The target is 2-amino-thiazoline-4-carboxylic acid hydrolase, an enzyme from Alphaproteobacteria. The site is a largely helical surface in the N-terminal half of the protein, where nonpolar side chains lie among charged and polar ones, together with a loop near the start of the chain.

Target sequence: MSTNRLSLLDEVKLQAEVIVPMLRALRAEIGKEKADRIVGDALRKWARDLYHRIGEGKRGTPREKWDAVWAEDMRPRIGDAVDREMLKDDGVVREYNVVRCRYAEFFRALGEPELGGILLCDSDFHIADVGGPQVEFKRTQTIMQGAAYCDFRYRFK

Starting design, a minibinder of 63 residues: GEKKITEEEYEELEQELKDFEERYLKKHRETGTKYYSPIVFATFMWTVKLGKKLLKLYKEAMA

This is the structural model for those sequences.
């Protein structure tokens, strides 16, 4: 194996193994709604800040920074954890569905799909923000939320 | 909800967080960024901070 790098799937499993027992203990003391809000707010802020800093460290236009984040930081870590079905990819429009997501399999089996959404699914929007107006991104459903597929819809300007 | 935990279980959570921190720092010293990319390292540093915050909040809620 030319690289022995920790995958994003293993990364989030390790995070969950540390965080989830503590979150569940906190839920029992202060209630689920309050505990989830505290943890969710912290995670959303951190994830947004992380990807903004990574994007700021890339060179070029916002579109080139977006390309670099995906090529250098995301694609290698994701590997084969998702199965994609490409619908259209002509340089201006890129549309595909994720039809199997091993992150969703893990977090849903753990009973924590909302946490998985914050840690993983929402980051796609944080990364799109790096691309600014040159990268328009929509996604209205995810396997993490219980849908049959995730509907990735990009337009590049 | 969730079942409340014992003092012994709380201490186990504290130890698991310390063990997690020790393991990833050791791996990072041994491998640099080849195994834990800069994103992963930053993520785990923050995960430990979050864990410490959660345990503190739990302890305050029990007091």
């Amino acid at each position: 194996m030319s690289t022995n790098r920790l995958s994003l799937l293993d990364e989030v499993k390790l995070q969950a193994e540390v965080i989830v027992p503590m979150l569940r203990a906190l839920r029992a003391e202060i209630g689920k709604e309050k505990a989830d809000r505290i943890v969710g707010d912290a995670l959303r802020k951190w994830a947004r800040d992380l990807y903004h800093r990574i994007g700021e460290g890339k060179r070029g236009t916002p579109r080139e920074k977006w390309d670099a984040v995906w090529a250098e930081d995301m694609r290698p870590r994701i590997g084969d954890a998702v199965d994609r079905e490409m619908l259209k990819d002509d340089g201006v429009v890129r549309e595909y569905n994720v039809v199997r997501c091993r992150y969703a399999e893990f977090f849903r089996a753990l009973g924590e799909p909302e946490l998985g959404g914050i840690l993983l699914c929402d980051s796609d929007f944080h990364i799109a923000d790096v691309g600014g107006p040159q990268v328009e991104f929509k996604r209205t459903q995810t396997i993490m939320q219980g849908a049959a597929y995730c509907d990735f819809r990009y337009r590049f300007k | 909800g969730e079942k409340k935990i014992t003092e012994e279980e709380y201490e186990e959570l504290e130890q698991e967080l310390k063990d997690f921190e020790e393991r990833y720092l050791k791996k990072h010293r041994e491998t640099g960024t080849k195994y834990y990319s800069p994103i992963v390292f930053a993520t785990f540093m923050w995960t430990v901070k979050l864990g410490k915050k959660l345990l503190k909040l739990y302890k305050e809620a029990m007091a």

All structures and effects on binding described here are computed estimates, and none has been measured.

In the starting model, the binder's first helix lays L13, L17 and F20 against target V18, P21 and M22. Its second helix runs across the site from I39 to M62, and its loops reach the edges. Each variant makes one substitution in the best design so far and is compared with that design. Substitutions always refer to the binder.

The L17H variant is one to drop, as it is predicted to bind the target far worse. Binder L17, in the first helix, rests against target M22. With histidine there, the binder cannot be placed reliably, so there are no new contacts to examine. A reasonable inference is that a polar ring is a poor partner for the nonpolar methionine side chain.

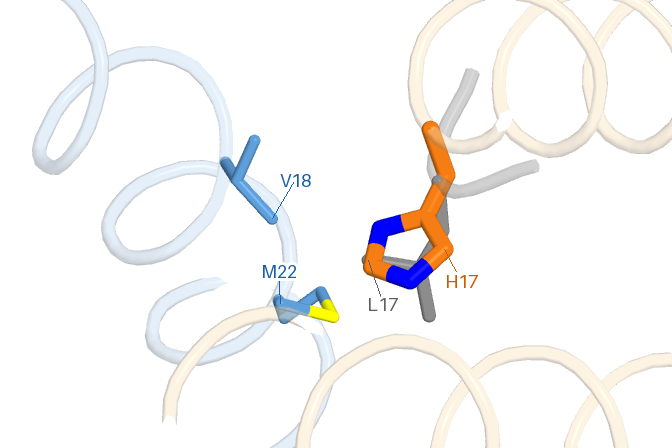
L17H beside target V18 and M22, with the old side chain in gray, the new one in orange and target residues in blue. Dashes in these pictures mark polar contacts in a single prediction; some don't hold up in repeat predictions, and the text doesn't count them.

With L55F, predicted engagement of the target wanes sharply, and leucine stays. Both side chains reach target M22 from the second helix. Elsewhere, binder L17 loses target M22, F44 loses target Q15 and W46 loses target A42, while T43 gains packing against target E11. The ring may shift how this design sits, although the contact at position 55 does not itself explain the loss.

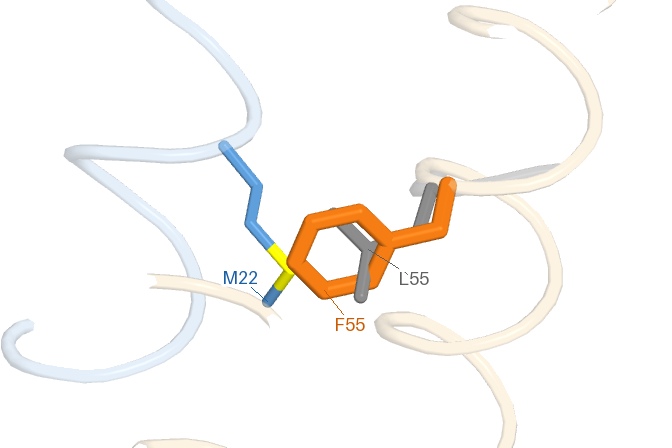
L55F shown with target M22.

Between the starting design and the K3W variant, the better predicted binder is the starting design, by a wide margin. Binder K3 lies in the N-terminal loop and only grazes target A28, yet the tryptophan variant has no dependable modelled position on the target. So slight an original contact does not account for so large an effect.

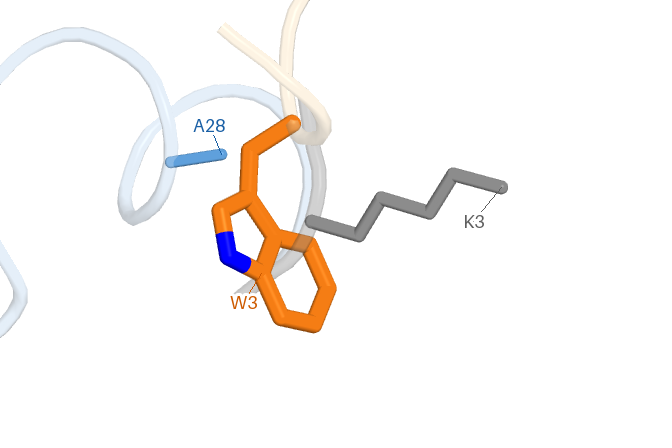
K3W shown with target A28.

Y58I is predicted to improve binding, and this variant becomes the best design so far. Near the end of the second helix, tyrosine lies against target A25, L26 and E29. Isoleucine keeps the first two and exchanges the glutamate for target M22, so a compact hydrocarbon now has wholly nonpolar partners, which plausibly makes a better fit.

The surroundings adjust as well. Target E29 gains a salt bridge with binder K4 and a hydrogen bond with the backbone of binder I5, and binder Y24 meets target L14. Binder E2 lets go of target R24 and R27.

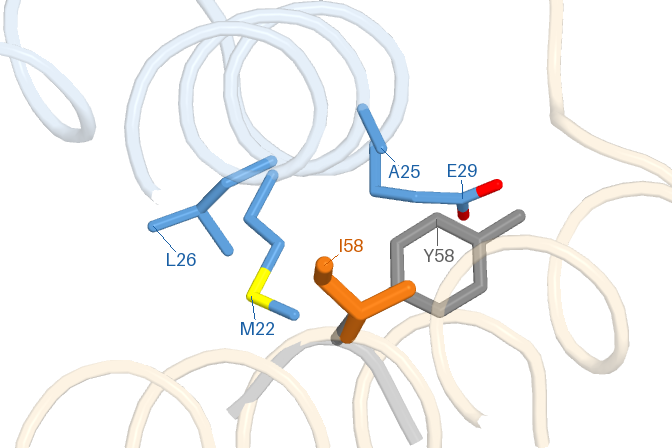
Y58I among target M22, A25, L26 and E29.

The I5V variant brings no predicted gain or loss, so isoleucine stays. In the N-terminal loop, valine preserves both the contact with target A25 and the backbone hydrogen bond to target E29, against which it also packs. A bond made by the main chain needs no particular side chain, which may be why losing one carbon matters so little.

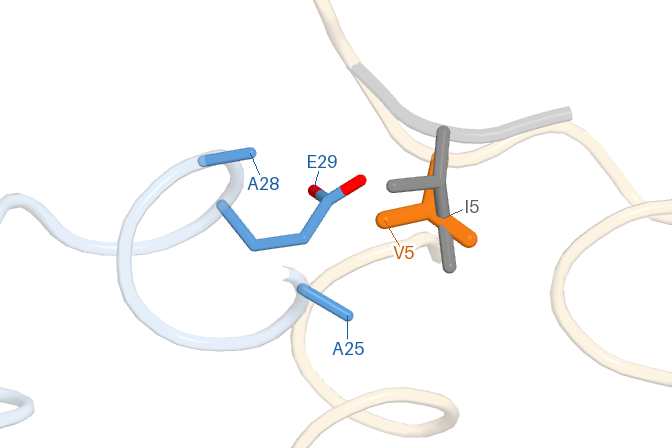
I5V beside target A25, A28 and E29.

Modelled engagement of the target persists essentially unchanged with A61H, which is not carried forward. At the end of the second helix, alanine touches target E29, whereas histidine touches target I30. Binder M62 also loses target E29, and binder I39 picks up target D73. This looks like an even trade of contacts at the margins.

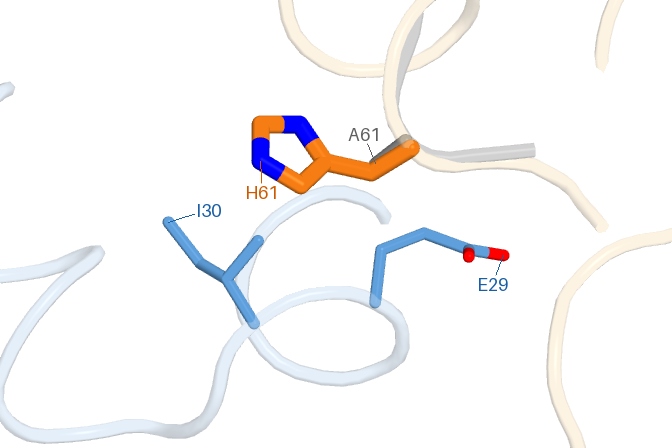
A61H beside target E29 and I30.

Of the best design so far and the K4R variant, neither is predicted to be the better binder, and lysine is retained. Both loop residues lie against target E29 and form a salt bridge with it, as their shared positive charge allows. Arginine lacks the lysine's hydrogen bond to that glutamate's backbone, while binder I5 gains packing against the same residue.

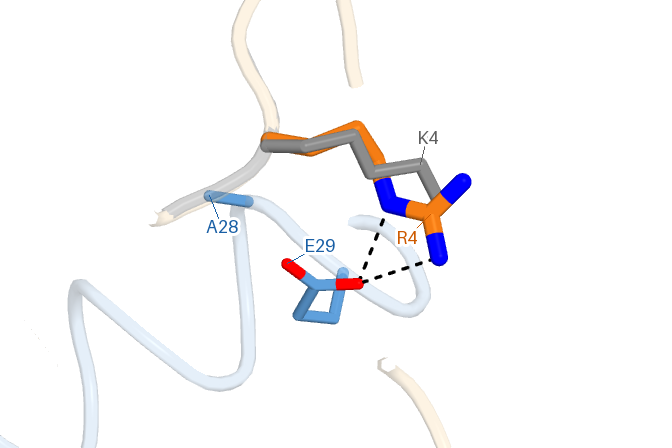
K4R shown with target A28 and E29.

W46V is expected to make no real difference to binding and is set aside. In the second helix, binder W46 spans target A42, L43 and the target's own W46, but valine reaches only the last. Binder L57 gains target L26, while the salt bridge from binder K4 and the backbone hydrogen bond from I5 to target E29 disappear. A side chain can evidently cover a broad patch without being essential in the prediction.

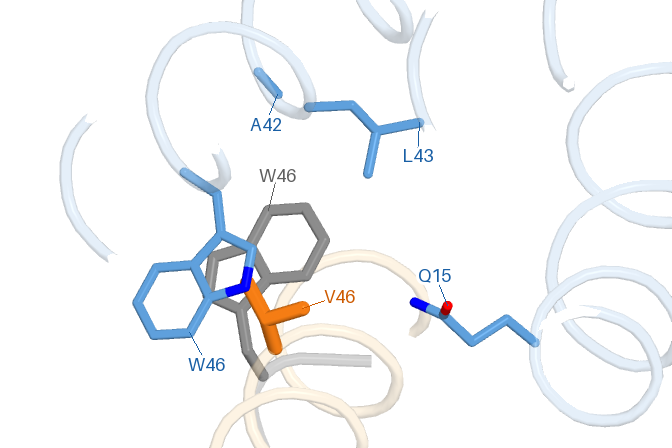
Binder W46V among target Q15, A42, L43 and W46.

For the L17I variant, the computed result is neither gain nor loss, and leucine remains. Isoleucine meets target M22 just as leucine does. Set beside the histidine result, this suggests that the position needs nonpolar character and is tolerant of where the side chain branches.

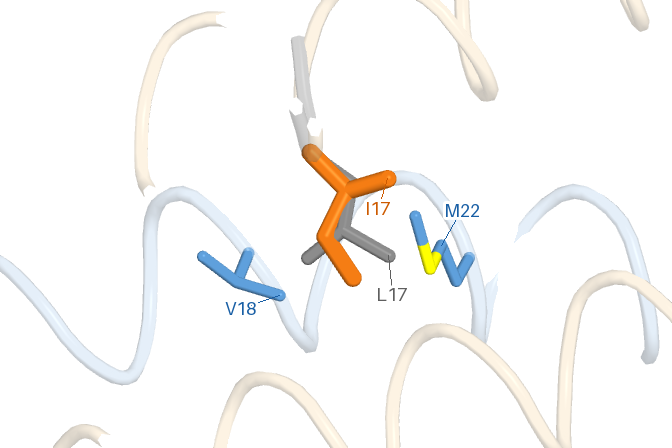
L17I beside target V18 and M22.

With I58K, predicted engagement falls steeply, so isoleucine is kept. Binder I58 sits among target M22, A25 and L26, whereas the lysine variant yields no trustworthy arrangement of the complex. Burying a charge means stripping away its water, and none of these three side chains offers a countercharge. That cost is the likely cause.

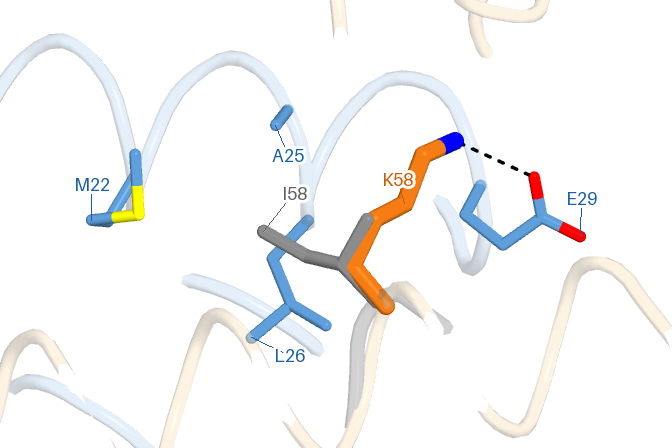
I58K among target M22, A25, L26 and E29.

Comparing the I39V variant with the best design so far, the prediction favors neither, and the design stays as it is. Early in the second helix, isoleucine contacts target L50 and I54. Valine keeps target I54 and trades the leucine for target D73 and R77. Either branched side chain seems adequate at this end of the site.

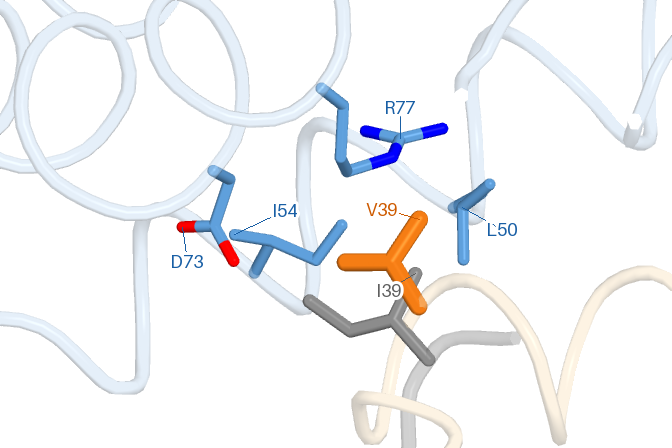
I39V among target L50, I54, D73 and R77.

Y35E probably leaves binding as it is, according to the prediction, and is not adopted. In the current model this tyrosine, in the loop between the helices, only brushes target N4. Glutamate makes fuller contact with that asparagine. Its charge is presumably tolerated because it can stay in water at the rim of the interface.

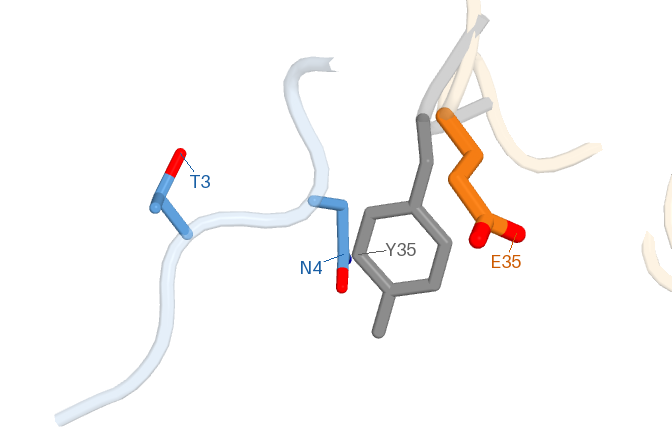
Y35E beside target T3 and N4.

The F44L variant is a keeper, predicted to bind the target better, and it becomes the best design so far. From the second helix, phenylalanine touches target L6, E11 and L14, while leucine touches only L14. The new contacts arise elsewhere: binder L17 reaches target V18, F20 reaches target E17 and I5 packs against target E29, although binder K4 loses its salt bridge. The smaller side chain may let the first helix settle more closely onto the target, a reason to judge any substitution across the whole interface.

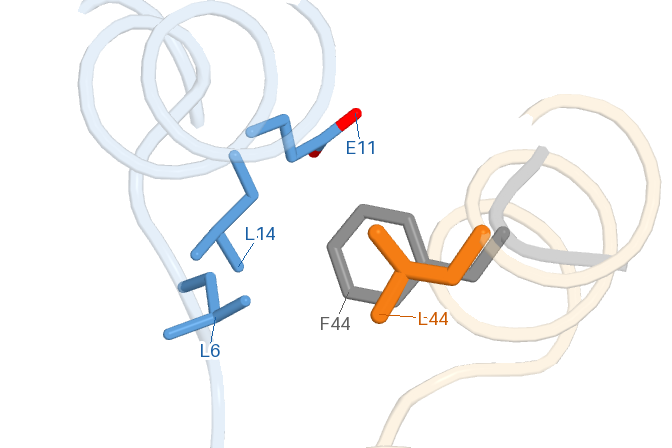
F44L among target L6, E11 and L14.

Computed engagement by the L17K variant is far weaker, and the substitution is discarded. Binder L17 now rests on both target V18 and M22, and with lysine in its place the binder's position becomes uncertain. Histidine and lysine both fare badly where isoleucine is tolerated, which points to a hydrophobic patch that resists polar or charged groups.

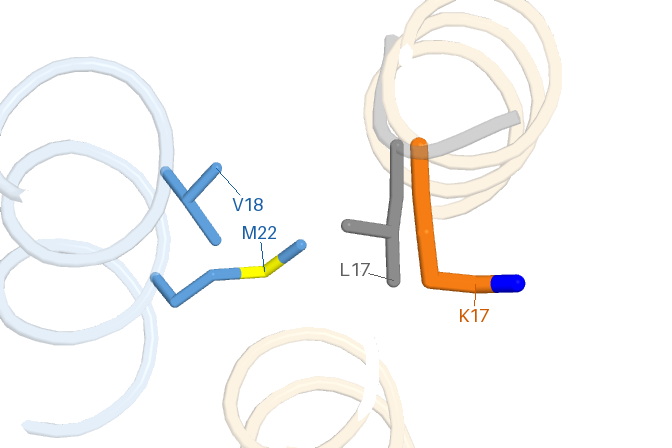
L17K laid onto the earlier design's pose, with target V18 and M22.

Neither the L55Y variant nor the best design so far emerges as the better predicted binder, so leucine stays. Tyrosine maintains the contact with target M22. Since phenylalanine does much worse here in the starting design, a simple ban on aromatic rings cannot explain both results. The hydroxyl may matter, or the smaller residues now at binder positions 44 and 58 may leave room, but these variants do not separate the possibilities.

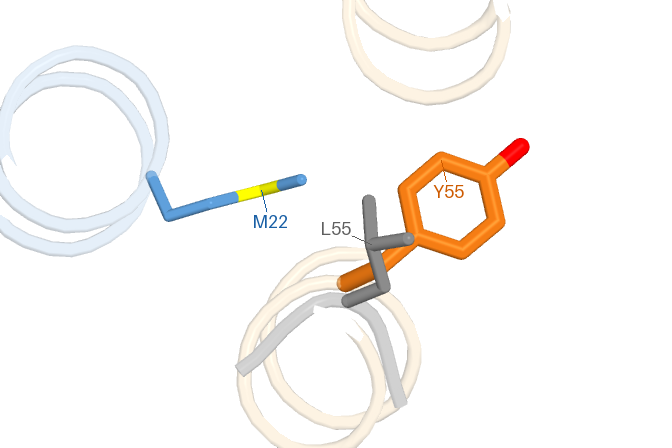
L55Y shown with target M22.

F20Y has no appreciable effect on predicted binding and is left out. Either ring extends from the first helix over target L14, E17 and V18, and tyrosine adds a hydrogen bond to the backbone of target L14. A hydroxyl generally gives up bonds to water to form such a bond, so the net benefit may be close to nothing.

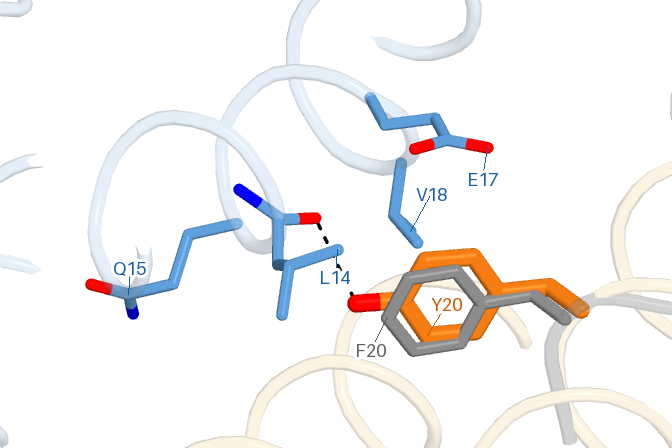
F20Y among target L14, Q15, E17 and V18.

The Y35I variant is modelled as no better and no worse, and tyrosine is retained. In the best design so far, binder Y35 shares a main-chain hydrogen bond with target N4, whereas isoleucine merely skims target T3 and N4. With aromatic, acidic and aliphatic residues all giving similar results, this loop position appears to ask little of its side chain.

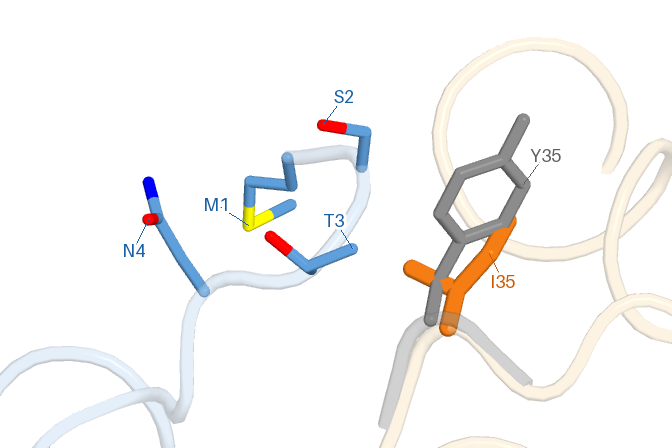
Y35I beside target M1, S2, T3 and N4.

Predicted engagement holds steady with K4Q, which is not taken forward. Binder K4 lies along target E29 and hydrogen bonds to its backbone, while glutamine makes only glancing contact with target A28 and E29. Neither those lysine contacts nor the positive charge seems to contribute much.

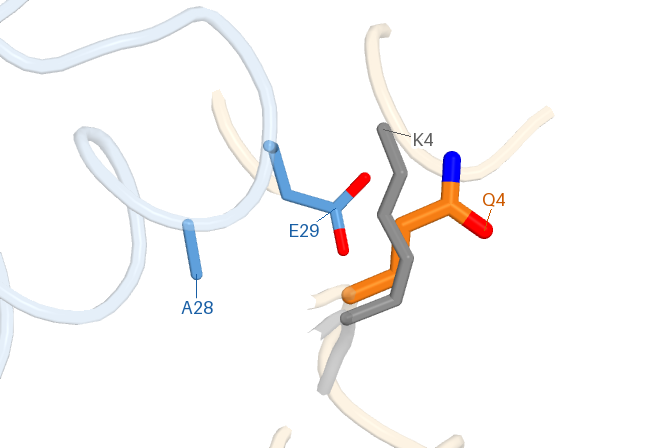
K4Q shown with target A28 and E29.

Of the best design so far and the Y24I variant, the better predicted binder is the variant, and the substitution is kept. In the first helix, tyrosine leans on target L14, which isoleucine hardly reaches. Meanwhile binder R23 forms a salt bridge with target E17, the backbone of binder T33 hydrogen bonds to target R5, and binder Y35 packs against that arginine. Binder T43 loses target W46, and binder L50 loses target I19. The benefit is probably indirect, with removal of the ring letting the helix and the following loop approach the target differently.

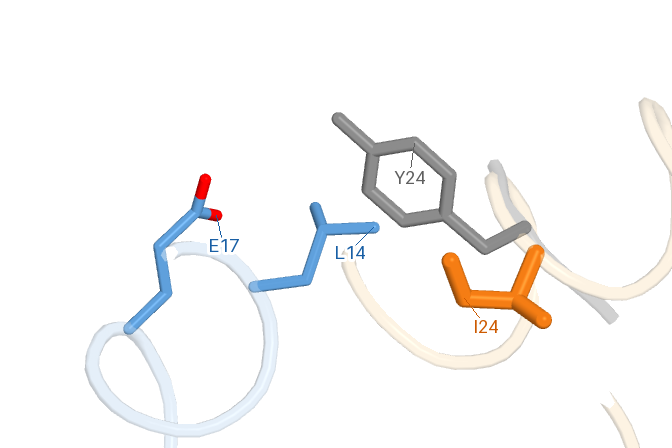
Y24I beside target L14 and E17.

The best design overall combines Y58I, F44L and Y24I, and it is predicted to bind far better than the starting design, with a confidently modelled interface.

Final sequence: GEKKITEEEYEELEQELKDFEERILKKHRETGTKYYSPIVFATLMWTVKLGKKLLKLIKEAMA

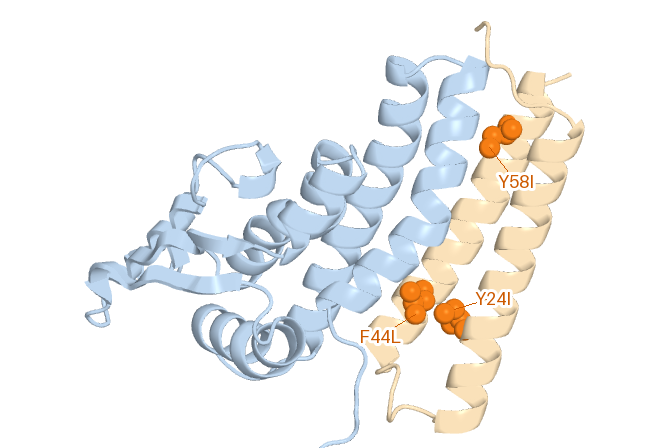
The whole final complex, with the target in pale blue, the binder in pale orange and the side chains changed by Y24I, F44L and Y58I as orange spheres.

For this target, the predictions favor a binder that covers the nonpolar strip of target L14, V18, M22, A25 and L26 with hydrophobic side chains. Target M22 is the hub, surrounded by binder L13, L17, L54, L55 and I58. The clearest preferences are leucine or isoleucine at binder position 17 and isoleucine at 58. Leucine at 44 and isoleucine at 24 are also favored over the larger rings they replace, while position 20 accepts either phenylalanine or tyrosine. Binder T47 supplies a hydrogen bond to target Q15, although its importance, like that of binder L13 and L54, is untested by substitution.

Binder positions 4, 5, 35, 39, 46 and 61 tolerate the alternatives tried, and an extra contact or hydrogen bond does not by itself promise better predicted binding. What the predictions disfavor most is a polar or charged side chain at 17, or lysine at 58, facing the nonpolar strip. They also argue for caution in adding aromatic bulk, as with tryptophan at 3 or phenylalanine at 55, even where the existing contacts give no warning.